The target is S23 ribosomal protein: MIAWQKARELAKAVYLVATKGELSRDFGFRDQIRRSAVSVMANLAEGFERGRRTEFHQFISIAKSSCAELRSHLYLALDIGYLDQETFTRLHAMTEELSRILGGLRASVEKQKG

The starting antibody Fv, with its heavy chain (HC) and light chain (LC) each numbered sequentially: VH: QVQLVQSGAEVKKPGASVKVSCKASGYTFTSHPINWVRQAPRQGLEWMGMIITAFGMTRYAQKFKDRVTMTRDTSTSTVYMELSSLRSEDTAVYYCARIERISSTDLIMDYWGQGTLVTVSS VL: DIVMTQTPLSLSVTPGQPASISCRSSESLQISEGKNNLYWYLHKPGQPPQLLIYLASNRYSGVPDRFSGSGSGTDFTLKISRVEAEDVGVYYCMQKLLGTYTFGGGTKVEIK

Computed backbone of the complex, before any changes:
């Protein structure tokens, strides 16, 4: 599943970035940003494994919400000086791509329902 | 060009609240966070907190965490700082200051409001 | 929270003479090799504060070269090579670490 592969790439990128600088010292914020990134991948896997279309639709929606939460953390990290502009732009683009993929996947599942 | 214009002086009694406004102009409001800094009479500068204008997220100094609320209105390019349960020690000039990125991760305060005097007296 | 301590509390300086202001932090402000989250602001009477030095040693745009900053870790110094009448005001060191800001107590500089 392409969405899951992109979510995995995003989670890896977030974990690596969180090992550096001031971000690595803000344990509470670091934990929050990491949890948001993992949550996207984890919800997709759980929804797919359950094998029911209505449940999968619901888990895709949760994953998309987690992606938006991560994007919000990226803005905060930029604005308090935890991320440089280049790193922010890269991670932000990854969240935008994943959000579009999740939206398309959810719409595909909805179309099968109706 | 860049301007931060604050609301006028206020006189309050102990236990009341005050809400100071800071209207930004001459730049993209949501591109820059805003700090609030105060100075009590014969005292130094004291950071109170910041607001991320794009999303309204805040960080407060521990001293003020339970009494301060910062908000913004993107339609009017205005930030607000509300301080509750006022004490005589809260008599001060309150400044808003724009946060600017000067290098990749480095942040400064480049433009400041004119200051708002808040006097707390019985 | 990080405590920032400035000395002296005030200076009375003959015009044209040097001035030196010390700032000590309770914790290291070094964030990487050669990079310290330490800033110097000047608060002149009747004006908002203005930035002089960022990252311990870099002069902000428009700041005269008679101002210089130095130091690392926990000990920092602002020097004015020749004090002028326009330099009167209160000088503050400030740290920015973990998204929080702390000012020193200030050093008042006045002309003798």
């Amino acid at each position: 599943m392409i969405a899951w592969q992109k979510a995995r790439e995003l989670a890896k990128a977030v974990y690596l970035v969180a090992t550096k600088g001031e971000l690595s010292r803000d344990f509470g914020f670091r934990d929050q940003i990491r949890r948001s990134a993992v949550s996207v991948m984890a919800n997709l896997a759980e929804g797919f494994e359950r094998g029911r279309r209505t449940e999968f639709h619901q888990f895709i929606s949760i994953a998309k919400s987690s992606c938006a939460e991560l994007r919000s953390h990226l803005y905060l990290a930029l604005d308090i000086g935890y991320l440089d502009q280049e790193t922010f732009t890269r991670l932000h683009a990854m969240t935008e791509e994943l959000s579009r993929i999740l939206g398309g996947l959810r719409a595909s599942v909805e179309k099968q329902k109706g | 060009q860049v301007q931060l214009v604050q609301s006028g002086a206020e006189v309050k009694k102990p236990g009341a609240s005050v809400k100071v406004s800071c209207k930004a102009s001459g730049y993209t409001f949501t591109s820059h966070p805003i700090n609030w800094v105060r100075q009590a009479p014969r005292q130094g500068l004291e950071w109170m907190g910041m607001i991320i204008t794009a999303f309204g997220m805040t960080r407060y100094a521990q001293k003020f965490k339970d009494r301060v609320t910062m908000t913004r209105d993107t339609s009017t390019s205005t930030v607000y700082m509300e301080l509750s349960s006022l004490r005589s020690e809260d008599t001060a000039v309150y400044y808003c200051a724009r946060i600017e990125r000067i290098s990749s991760t480095d942040l400064i305060m480049d433009y400041w409001g004119q200051g708002t005097l808040v006097t707390v007296s019985s | 929270d990080i405590v920032m301590t400035q000395t002296p509390l005030s200076l009375s300086v003959t015009p044209g003479q040097p001035a030196s202001i010390s700032c000590r932090s309770s914790e290291s402000l070094q964030i990487s090799e050669g990079k310290n989250n330490l800033y110097w602001y000047l608060h002149k009477p009747g004006q908002p504060p203005q930035l002089l030095i960022y990252l311990a040693s870099n002069r902000y745009s428009g700041v005269p070269d008679r101002f210089s900053g130095s130091g690392s870790g926990t000990d920092f110094t602002l020097k004015i090579s020749r004090v002028e009448a326009e330099d009167v005001g209160v000088y503050y060191c400030m740290q920015k670490l973990l998204g929080t800001y702390t000012f020193g107590g200030g050093t008042k500089v006045e002309i003798k």

All structures and binding changes described here are computed predictions, and none has been confirmed by measurement.

Q: Before I put HC P33M, HC R59K and LC L98V on the order sheet, tell me: do they hurt binding?

A: No, together they are predicted to be essentially neutral, although the binder sits differently. HC Arg59 forms a salt bridge with target Asp26, whereas lysine pairs with target Glu22 and hydrogen-bonds to the backbone of target Ile80. HC Met33 keeps proline's contact with target Asp79, and LC Val98 loses leucine's hold on target Glu22 and Arg25. Gains and losses may cancel. The starting design remains the template, the best design so far and the basis for the next trial.

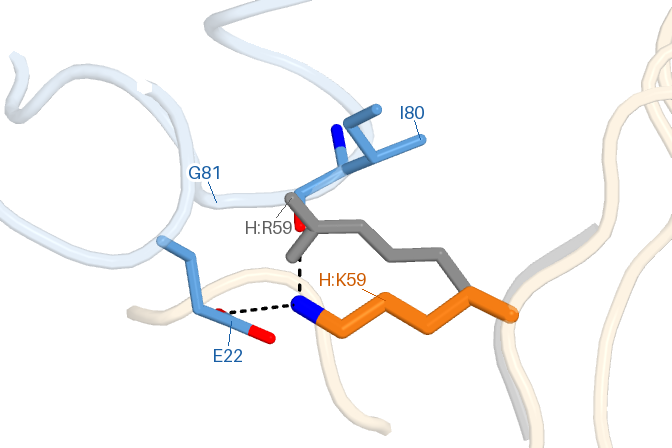
HC R59K near target Glu22, Ile80 and Gly81, with the old binder laid onto the new pose, the old side chain gray, the new one orange and the target residues blue. Dashes in these pictures mark polar contacts in a single prediction; the text follows the consensus of the predictions, so the two can differ.

Q: Could you let me know whether HC I52L tends to improve or spoil binding?

A: It seems to do neither in the prediction. Leucine rests against target Leu76 and Asp79 just as isoleucine does, so this spot appears to accept either hydrophobic shape. The template keeps isoleucine.

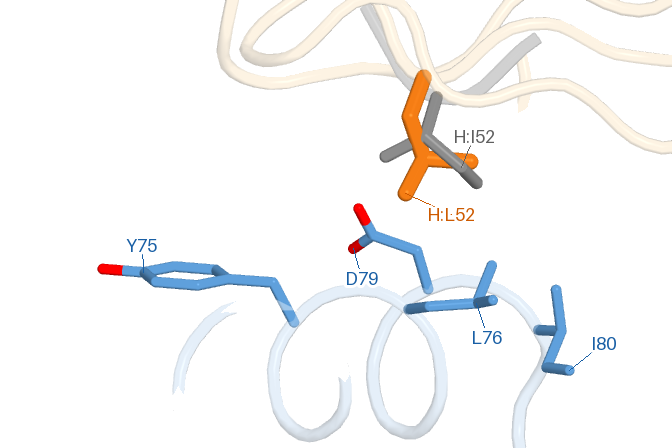
HC I52L beside target Tyr75, Leu76, Asp79 and Ile80.

Q: Would HC M50N, R59I and R101V hurt how this binder sticks to the target?

A: Yes, they are predicted to hurt badly. In the template, HC Met50 lies against target Ile80, HC Arg59 pairs with target Asp26, and HC Arg101 hydrogen-bonds to the backbone of target Leu78. The variant cannot be placed reliably, so its contacts are unknown, and this trial cannot divide the blame. All three mutations are dropped.

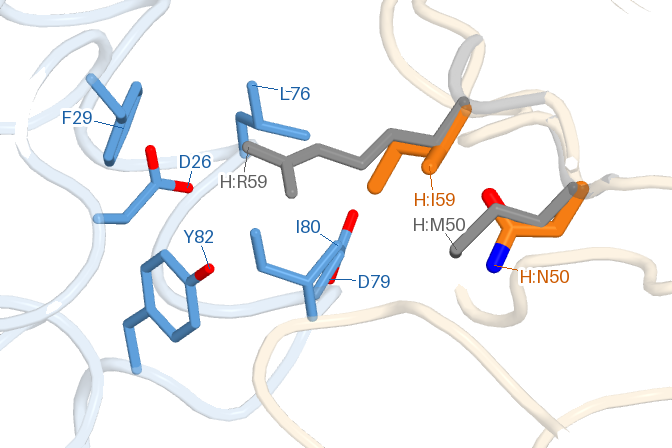
HC R59I and M50N laid onto the template's pose, near target Asp26, Leu76, Asp79 and Ile80.

Q: How would you describe the impact of HC R101T on binding?

A: Strongly negative, according to the prediction. With this mutation alone, no dependable binding position emerges. Threonine is probably too short to reproduce arginine's packing and backbone hydrogen bond at target Leu78. The arginine stays.

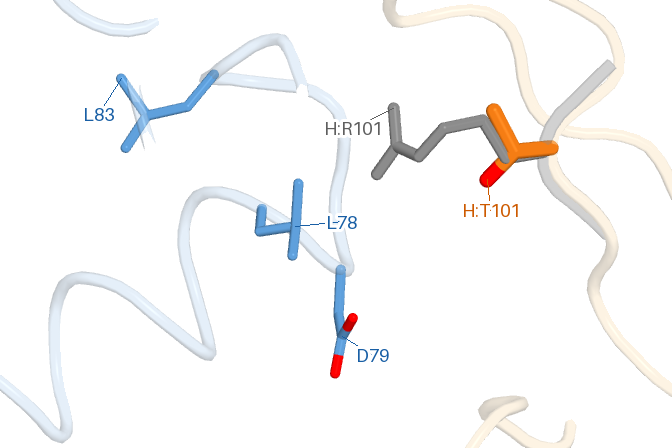
HC R101T with target Leu78, Asp79 and Leu83.

Q: What's the binding verdict on HC S104G?

A: Favorable: stronger predicted binding. Serine and glycine both only graze target Leu83, Asp84 and Gln85, and the gains appear elsewhere. HC Thr105 now meets target Gly81 and Leu83, and HC Arg59 reaches target Ile80. Glycine's flexible backbone may let the third HC binding loop, CDR-H3, settle closer. This variant becomes the template.

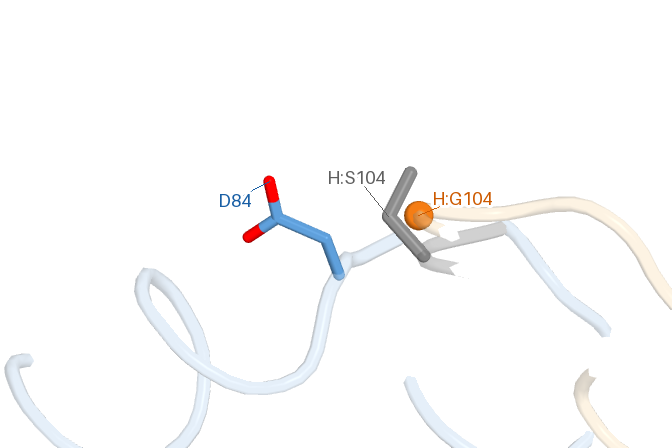
HC S104G next to target Asp84.

Q: Before I order HC L107G, tell me: does it hurt binding?

A: Yes, predicted binding suffers greatly. HC Leu107 covers target Ile80 and Gly81, and the glycine variant has no trustworthy placement. Removing the side chain likely takes away hydrophobic packing where the target's helix turns into a loop. The template is unchanged.

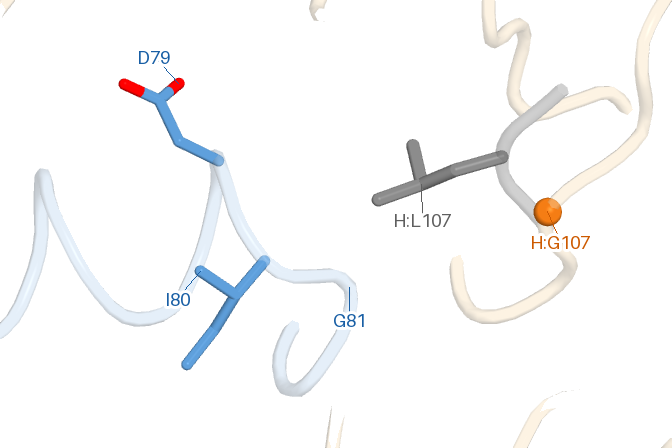
HC L107G facing target Asp79, Ile80 and Gly81.

Q: Could you tell me whether HC F55N, HC T105V and LC S28V together tend to improve or spoil binding?

A: They are predicted to improve it. HC Val105 keeps threonine's contacts with target Gly81, Leu83 and Asp84, with a methyl in place of the hydroxyl. HC Asn55 only brushes target Tyr75, where phenylalanine packs, and LC Val28 loses serine's faint contact with target Arg25. Meanwhile, HC Met50, Ala54 and Met57 gain contacts with target Asp79, Tyr75 and Ser72, respectively. A closer fit of their loop, CDR-H2, may explain the gain, but no single mutation can take the credit. All three enter the template.

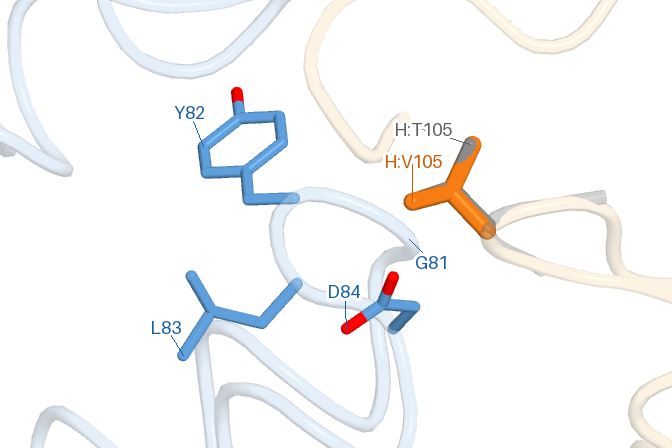
HC T105V against target Gly81, Tyr82, Leu83 and Asp84.

Q: Would HC P33N hurt how this binder sticks to the target?

A: Yes, it's predicted to hurt. Proline's ring rests on target Asp79, whereas asparagine hardly touches it, and the binder shifts position. A nonpolar side chain may suit this spot better, which would fit the methionine tolerated in the first trial. Proline is kept.

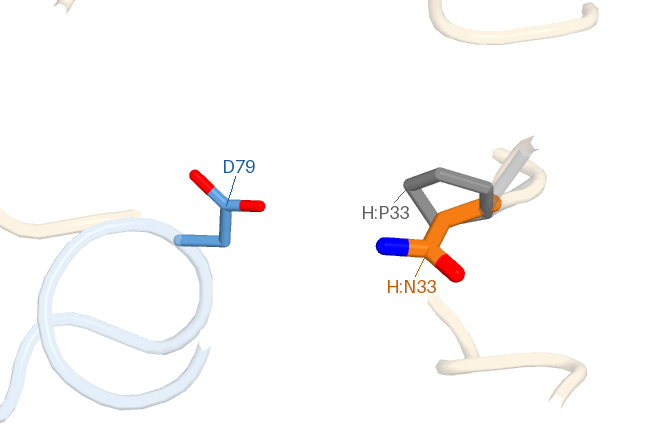
HC P33N near target Asp79, with the old binder laid onto the new pose.

Q: How would you describe the combined impact of HC I52V, HC R101I and LC G99S?

A: Very negative, the prediction suggests. In the template, HC Ile52 contacts target Tyr75, Leu76 and Asp79, HC Arg101 hydrogen-bonds to the backbone of target Leu78 and Leu83, and LC Gly99 skims the surface. The variant's position is too uncertain to read contacts from. Losing the arginine is a plausible cause, given HC R101T, though the other mutations may contribute. None is kept.

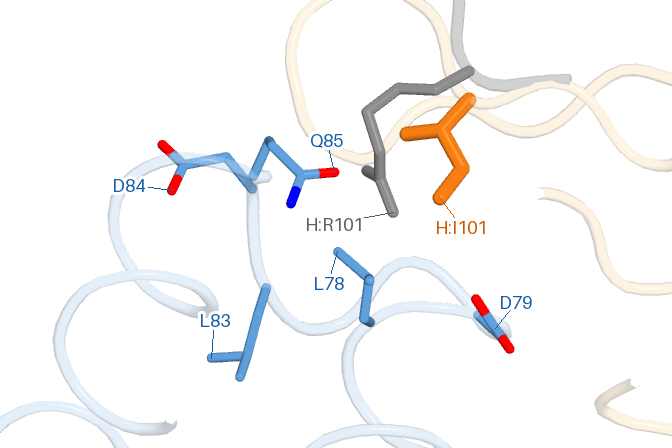
HC R101I laid onto the template's pose, near target Leu78, Asp79 and Leu83.

Q: What's the binding verdict on HC N55I?

A: Favorable: binding is expected to strengthen. Isoleucine packs against target Ser72 and Tyr75, which asparagine only brushes, and its branched hydrocarbon probably suits the tyrosine ring. Elsewhere, LC Ile31 gains a backbone hydrogen bond to target Arg25. The salt bridge from HC Arg59 to target Asp26 disappears, so it seems dispensable here. This is the new template.

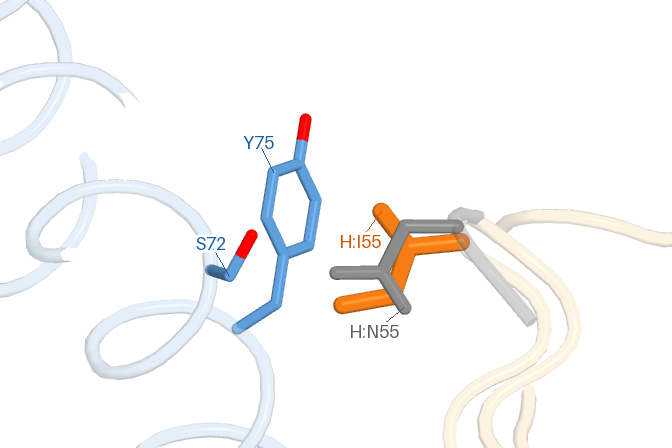
HC N55I beside target Ser72 and Tyr75.

Q: Before HC M50F, A54W and R59Y go on the order sheet, do they hurt binding?

A: Yes, modelled binding suffers severely. Each new ring finds a partner: HC Phe50 meets target Ile80, HC Tyr59 meets target Leu76, and HC Trp54 lies on target Tyr75 while hydrogen-bonding to target Asp79. However, HC position 50 no longer contacts target Asp79, HC Ile52 loses target Tyr75, and HC Ile55 loses both target Ser72 and Tyr75. The combined bulk may push CDR-H2 away from the helix. The template stands.

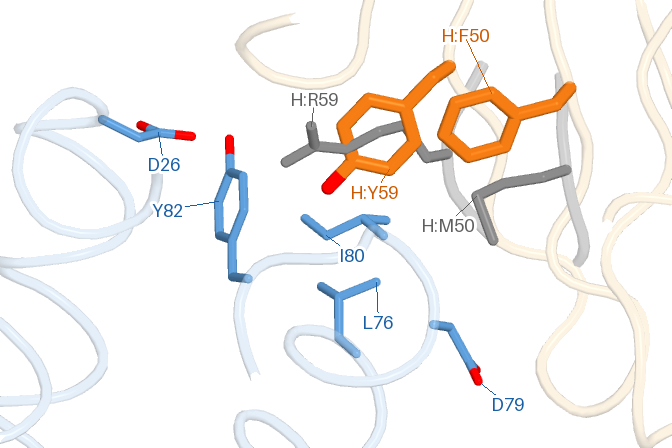
HC M50F and R59Y among target Asp26, Leu76, Asp79, Ile80 and Tyr82.

Q: Would you let me know whether HC L107V tends to improve or spoil binding?

A: It is predicted to spoil it considerably. Leucine sits firmly on target Ile80 and Gly81, while valine makes only glancing contact with target Leu78, Asp79 and Gly81. LC Asn37 gains a hydrogen bond to target Glu22, but LC Ile31 loses its bond to target Arg25. Valine is hydrophobic too, yet apparently lacks the reach, so leucine stays.

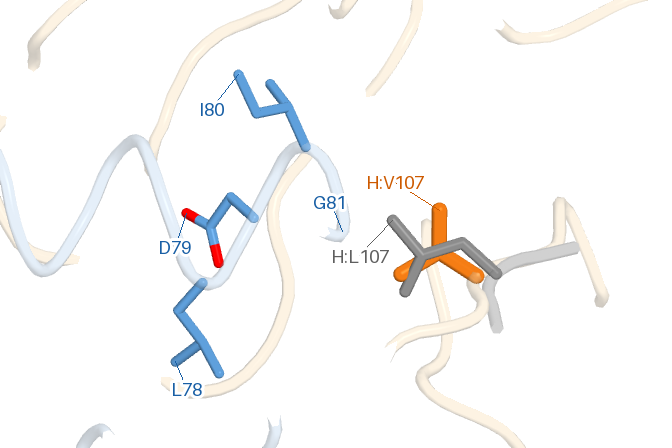
HC L107V with target Leu78, Asp79, Ile80 and Gly81.

Q: Would HC R101S hurt how this binder holds on to the target?

A: Yes, it's predicted to hurt a great deal, leaving no reliable arrangement of the complex. Serine can donate a hydrogen bond, but probably cannot span the distance that arginine covers to the backbone of target Leu78 and Leu83. The mutation is set aside.

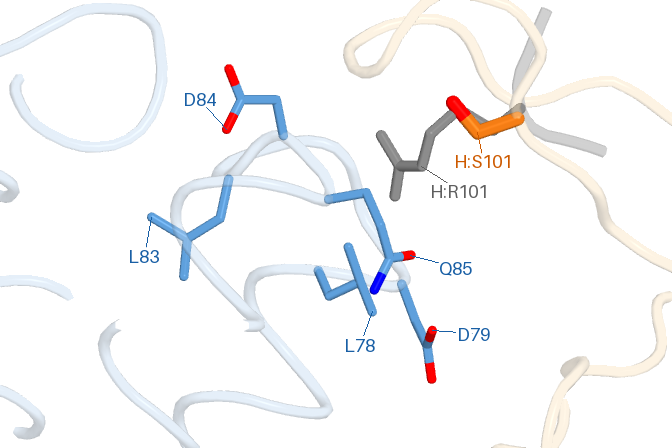
HC R101S near target Leu78, Asp79, Leu83, Asp84 and Gln85.

Q: How would you describe the impact of HC V105P on binding?

A: Negligible, as far as the prediction goes. Proline keeps valine's contacts with target Leu83 and Asp84 but loses target Gly81. HC Arg101 trades its bonds to the target backbone for a salt bridge with target Asp79 and a hydrogen bond to target Gln85, while LC Asn37 bonds to target Glu22. These exchanges seem to balance, and the template keeps valine.

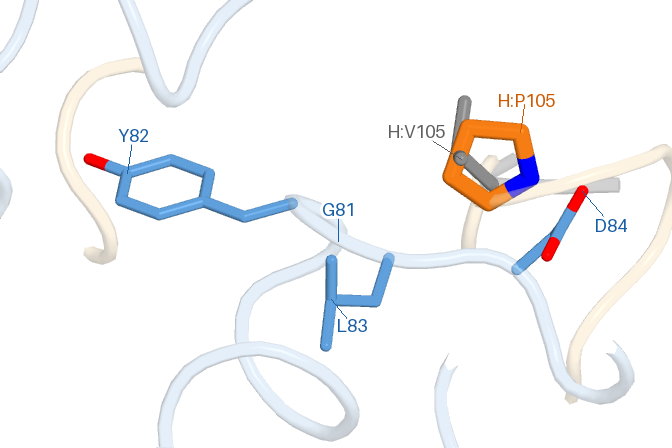
HC V105P against target Gly81, Tyr82, Leu83 and Asp84.

Q: What's the binding verdict on HC V105I with LC S32L and L98V?

A: Unfavorable: much weaker predicted binding, in a different orientation. HC Ile105 lands on target Tyr75, away from the loop that valine contacts. LC Leu32 meets target Phe88 and His92, whereas serine has no steady partner. LC Val98 moves to target Leu78, giving up leucine's contacts with target Glu22, Arg25 and Asp26. The new contacts apparently fail to replace the old, and which mutation drives the move is unclear. None carries forward.

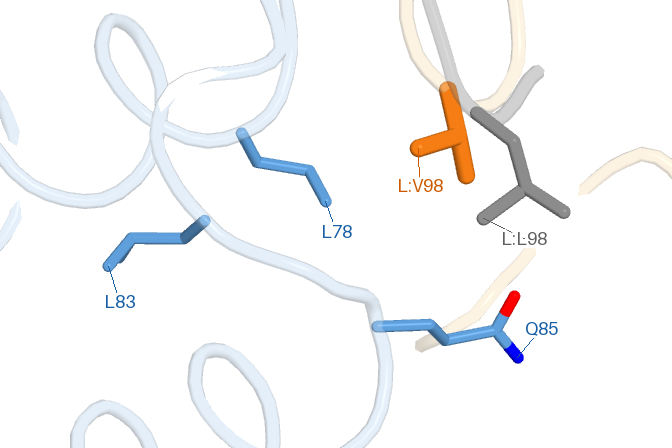
LC L98V near target Leu78, Leu83 and Gln85, with the old binder laid onto the new pose.

Q: Before I order HC P33Y, R59Y and V105M, tell me: do they hurt binding?

A: Yes, computed binding falls steeply. The template's compact HC Pro33 and Val105 fit against target Asp79 and the loop around target Leu83, respectively, while HC Arg59 is only lightly engaged. Larger side chains may crowd the interface, but without a credible structure for the variant, contacts cannot explain the result. The template stays as it is.

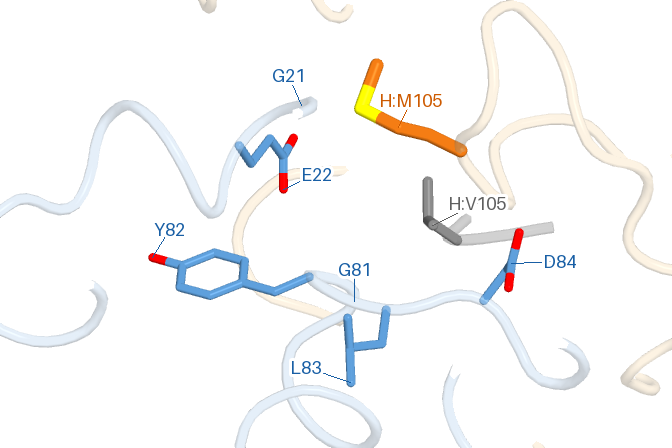
HC V105M with target Glu22, Gly81, Tyr82, Leu83 and Asp84.

Q: Could you let me know whether HC L107F tends to improve or spoil binding?

A: It is expected to spoil it badly. Phenylalanine keeps leucine's contacts with target Ile80 and Gly81 and adds target Asp79. But HC Met50 loses target Asp79, HC Ile52 loses target Tyr75, and HC Arg101 loses its bond to the backbone of target Leu83. The ring seems to make room for itself at the expense of other contacts, and leucine is retained.

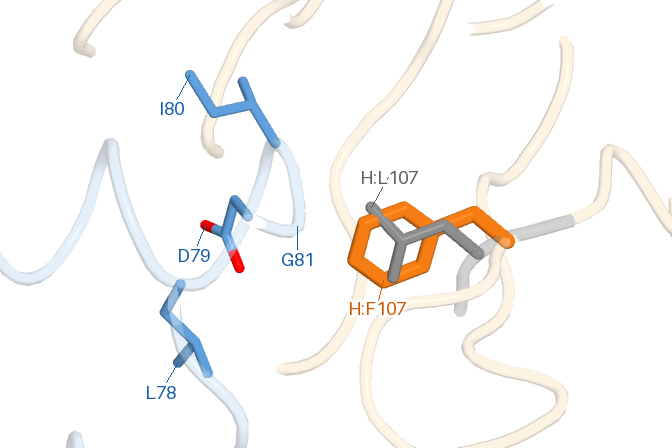
HC L107F facing target Leu78, Asp79, Ile80 and Gly81.

The best design overall is the template carrying HC F55I, S104G and T105V with LC S28V: VH: QVQLVQSGAEVKKPGASVKVSCKASGYTFTSHPINWVRQAPRQGLEWMGMIITAIGMTRYAQKFKDRVTMTRDTSTSTVYMELSSLRSEDTAVYYCARIERISGVDLIMDYWGQGTLVTVSS VL: DIVMTQTPLSLSVTPGQPASISCRSSEVLQISEGKNNLYWYLHKPGQPPQLLIYLASNRYSGVPDRFSGSGSGTDFTLKISRVEAEDVGVYYCMQKLLGTYTFGGGTKVEIK

It is predicted to bind far better than the starting design, with moderate confidence in the modelled interface.

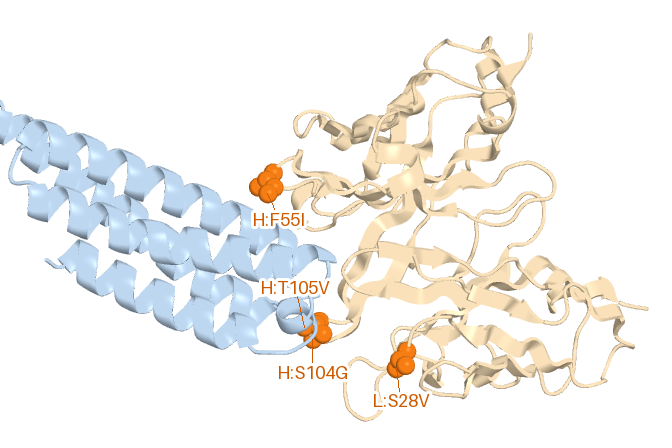
The whole final complex, with the target pale blue, the binder pale orange and the side chains that differ from the start as orange spheres.

The predictions favor a binder that covers the target's helix from Ser72 to Ile80 and the following loop through Asp84. The clearest demands fall on CDR-H3. HC position 101 wants arginine, probably for its long reach to polar partners, and every replacement tried there fares far worse. HC position 107 wants leucine over target Ile80 and Gly81, with glycine and valine apparently too small and phenylalanine too large. Glycine is preferred to serine at HC position 104, and valine or proline serves at HC position 105.

Along the helix, the favored surface is nonpolar and modest in size: HC Pro33, Met50, Ile52, Ala54, Ile55 and Met57. Leucine does about as well at HC position 52, and isoleucine beats asparagine at HC position 55. The best design also holds target Glu22, Arg25 and Asp26 through LC Ile31, Lys96 and Leu98, including a salt bridge from the lysine to target Glu22, though no trial tests these LC residues alone.

The predictions argue against shortening HC Arg101, resizing HC Leu107, putting asparagine at HC position 33 or loading CDR-H2 with several aromatic rings at once. They favor side chains that add contact while leaving the surrounding packing in place.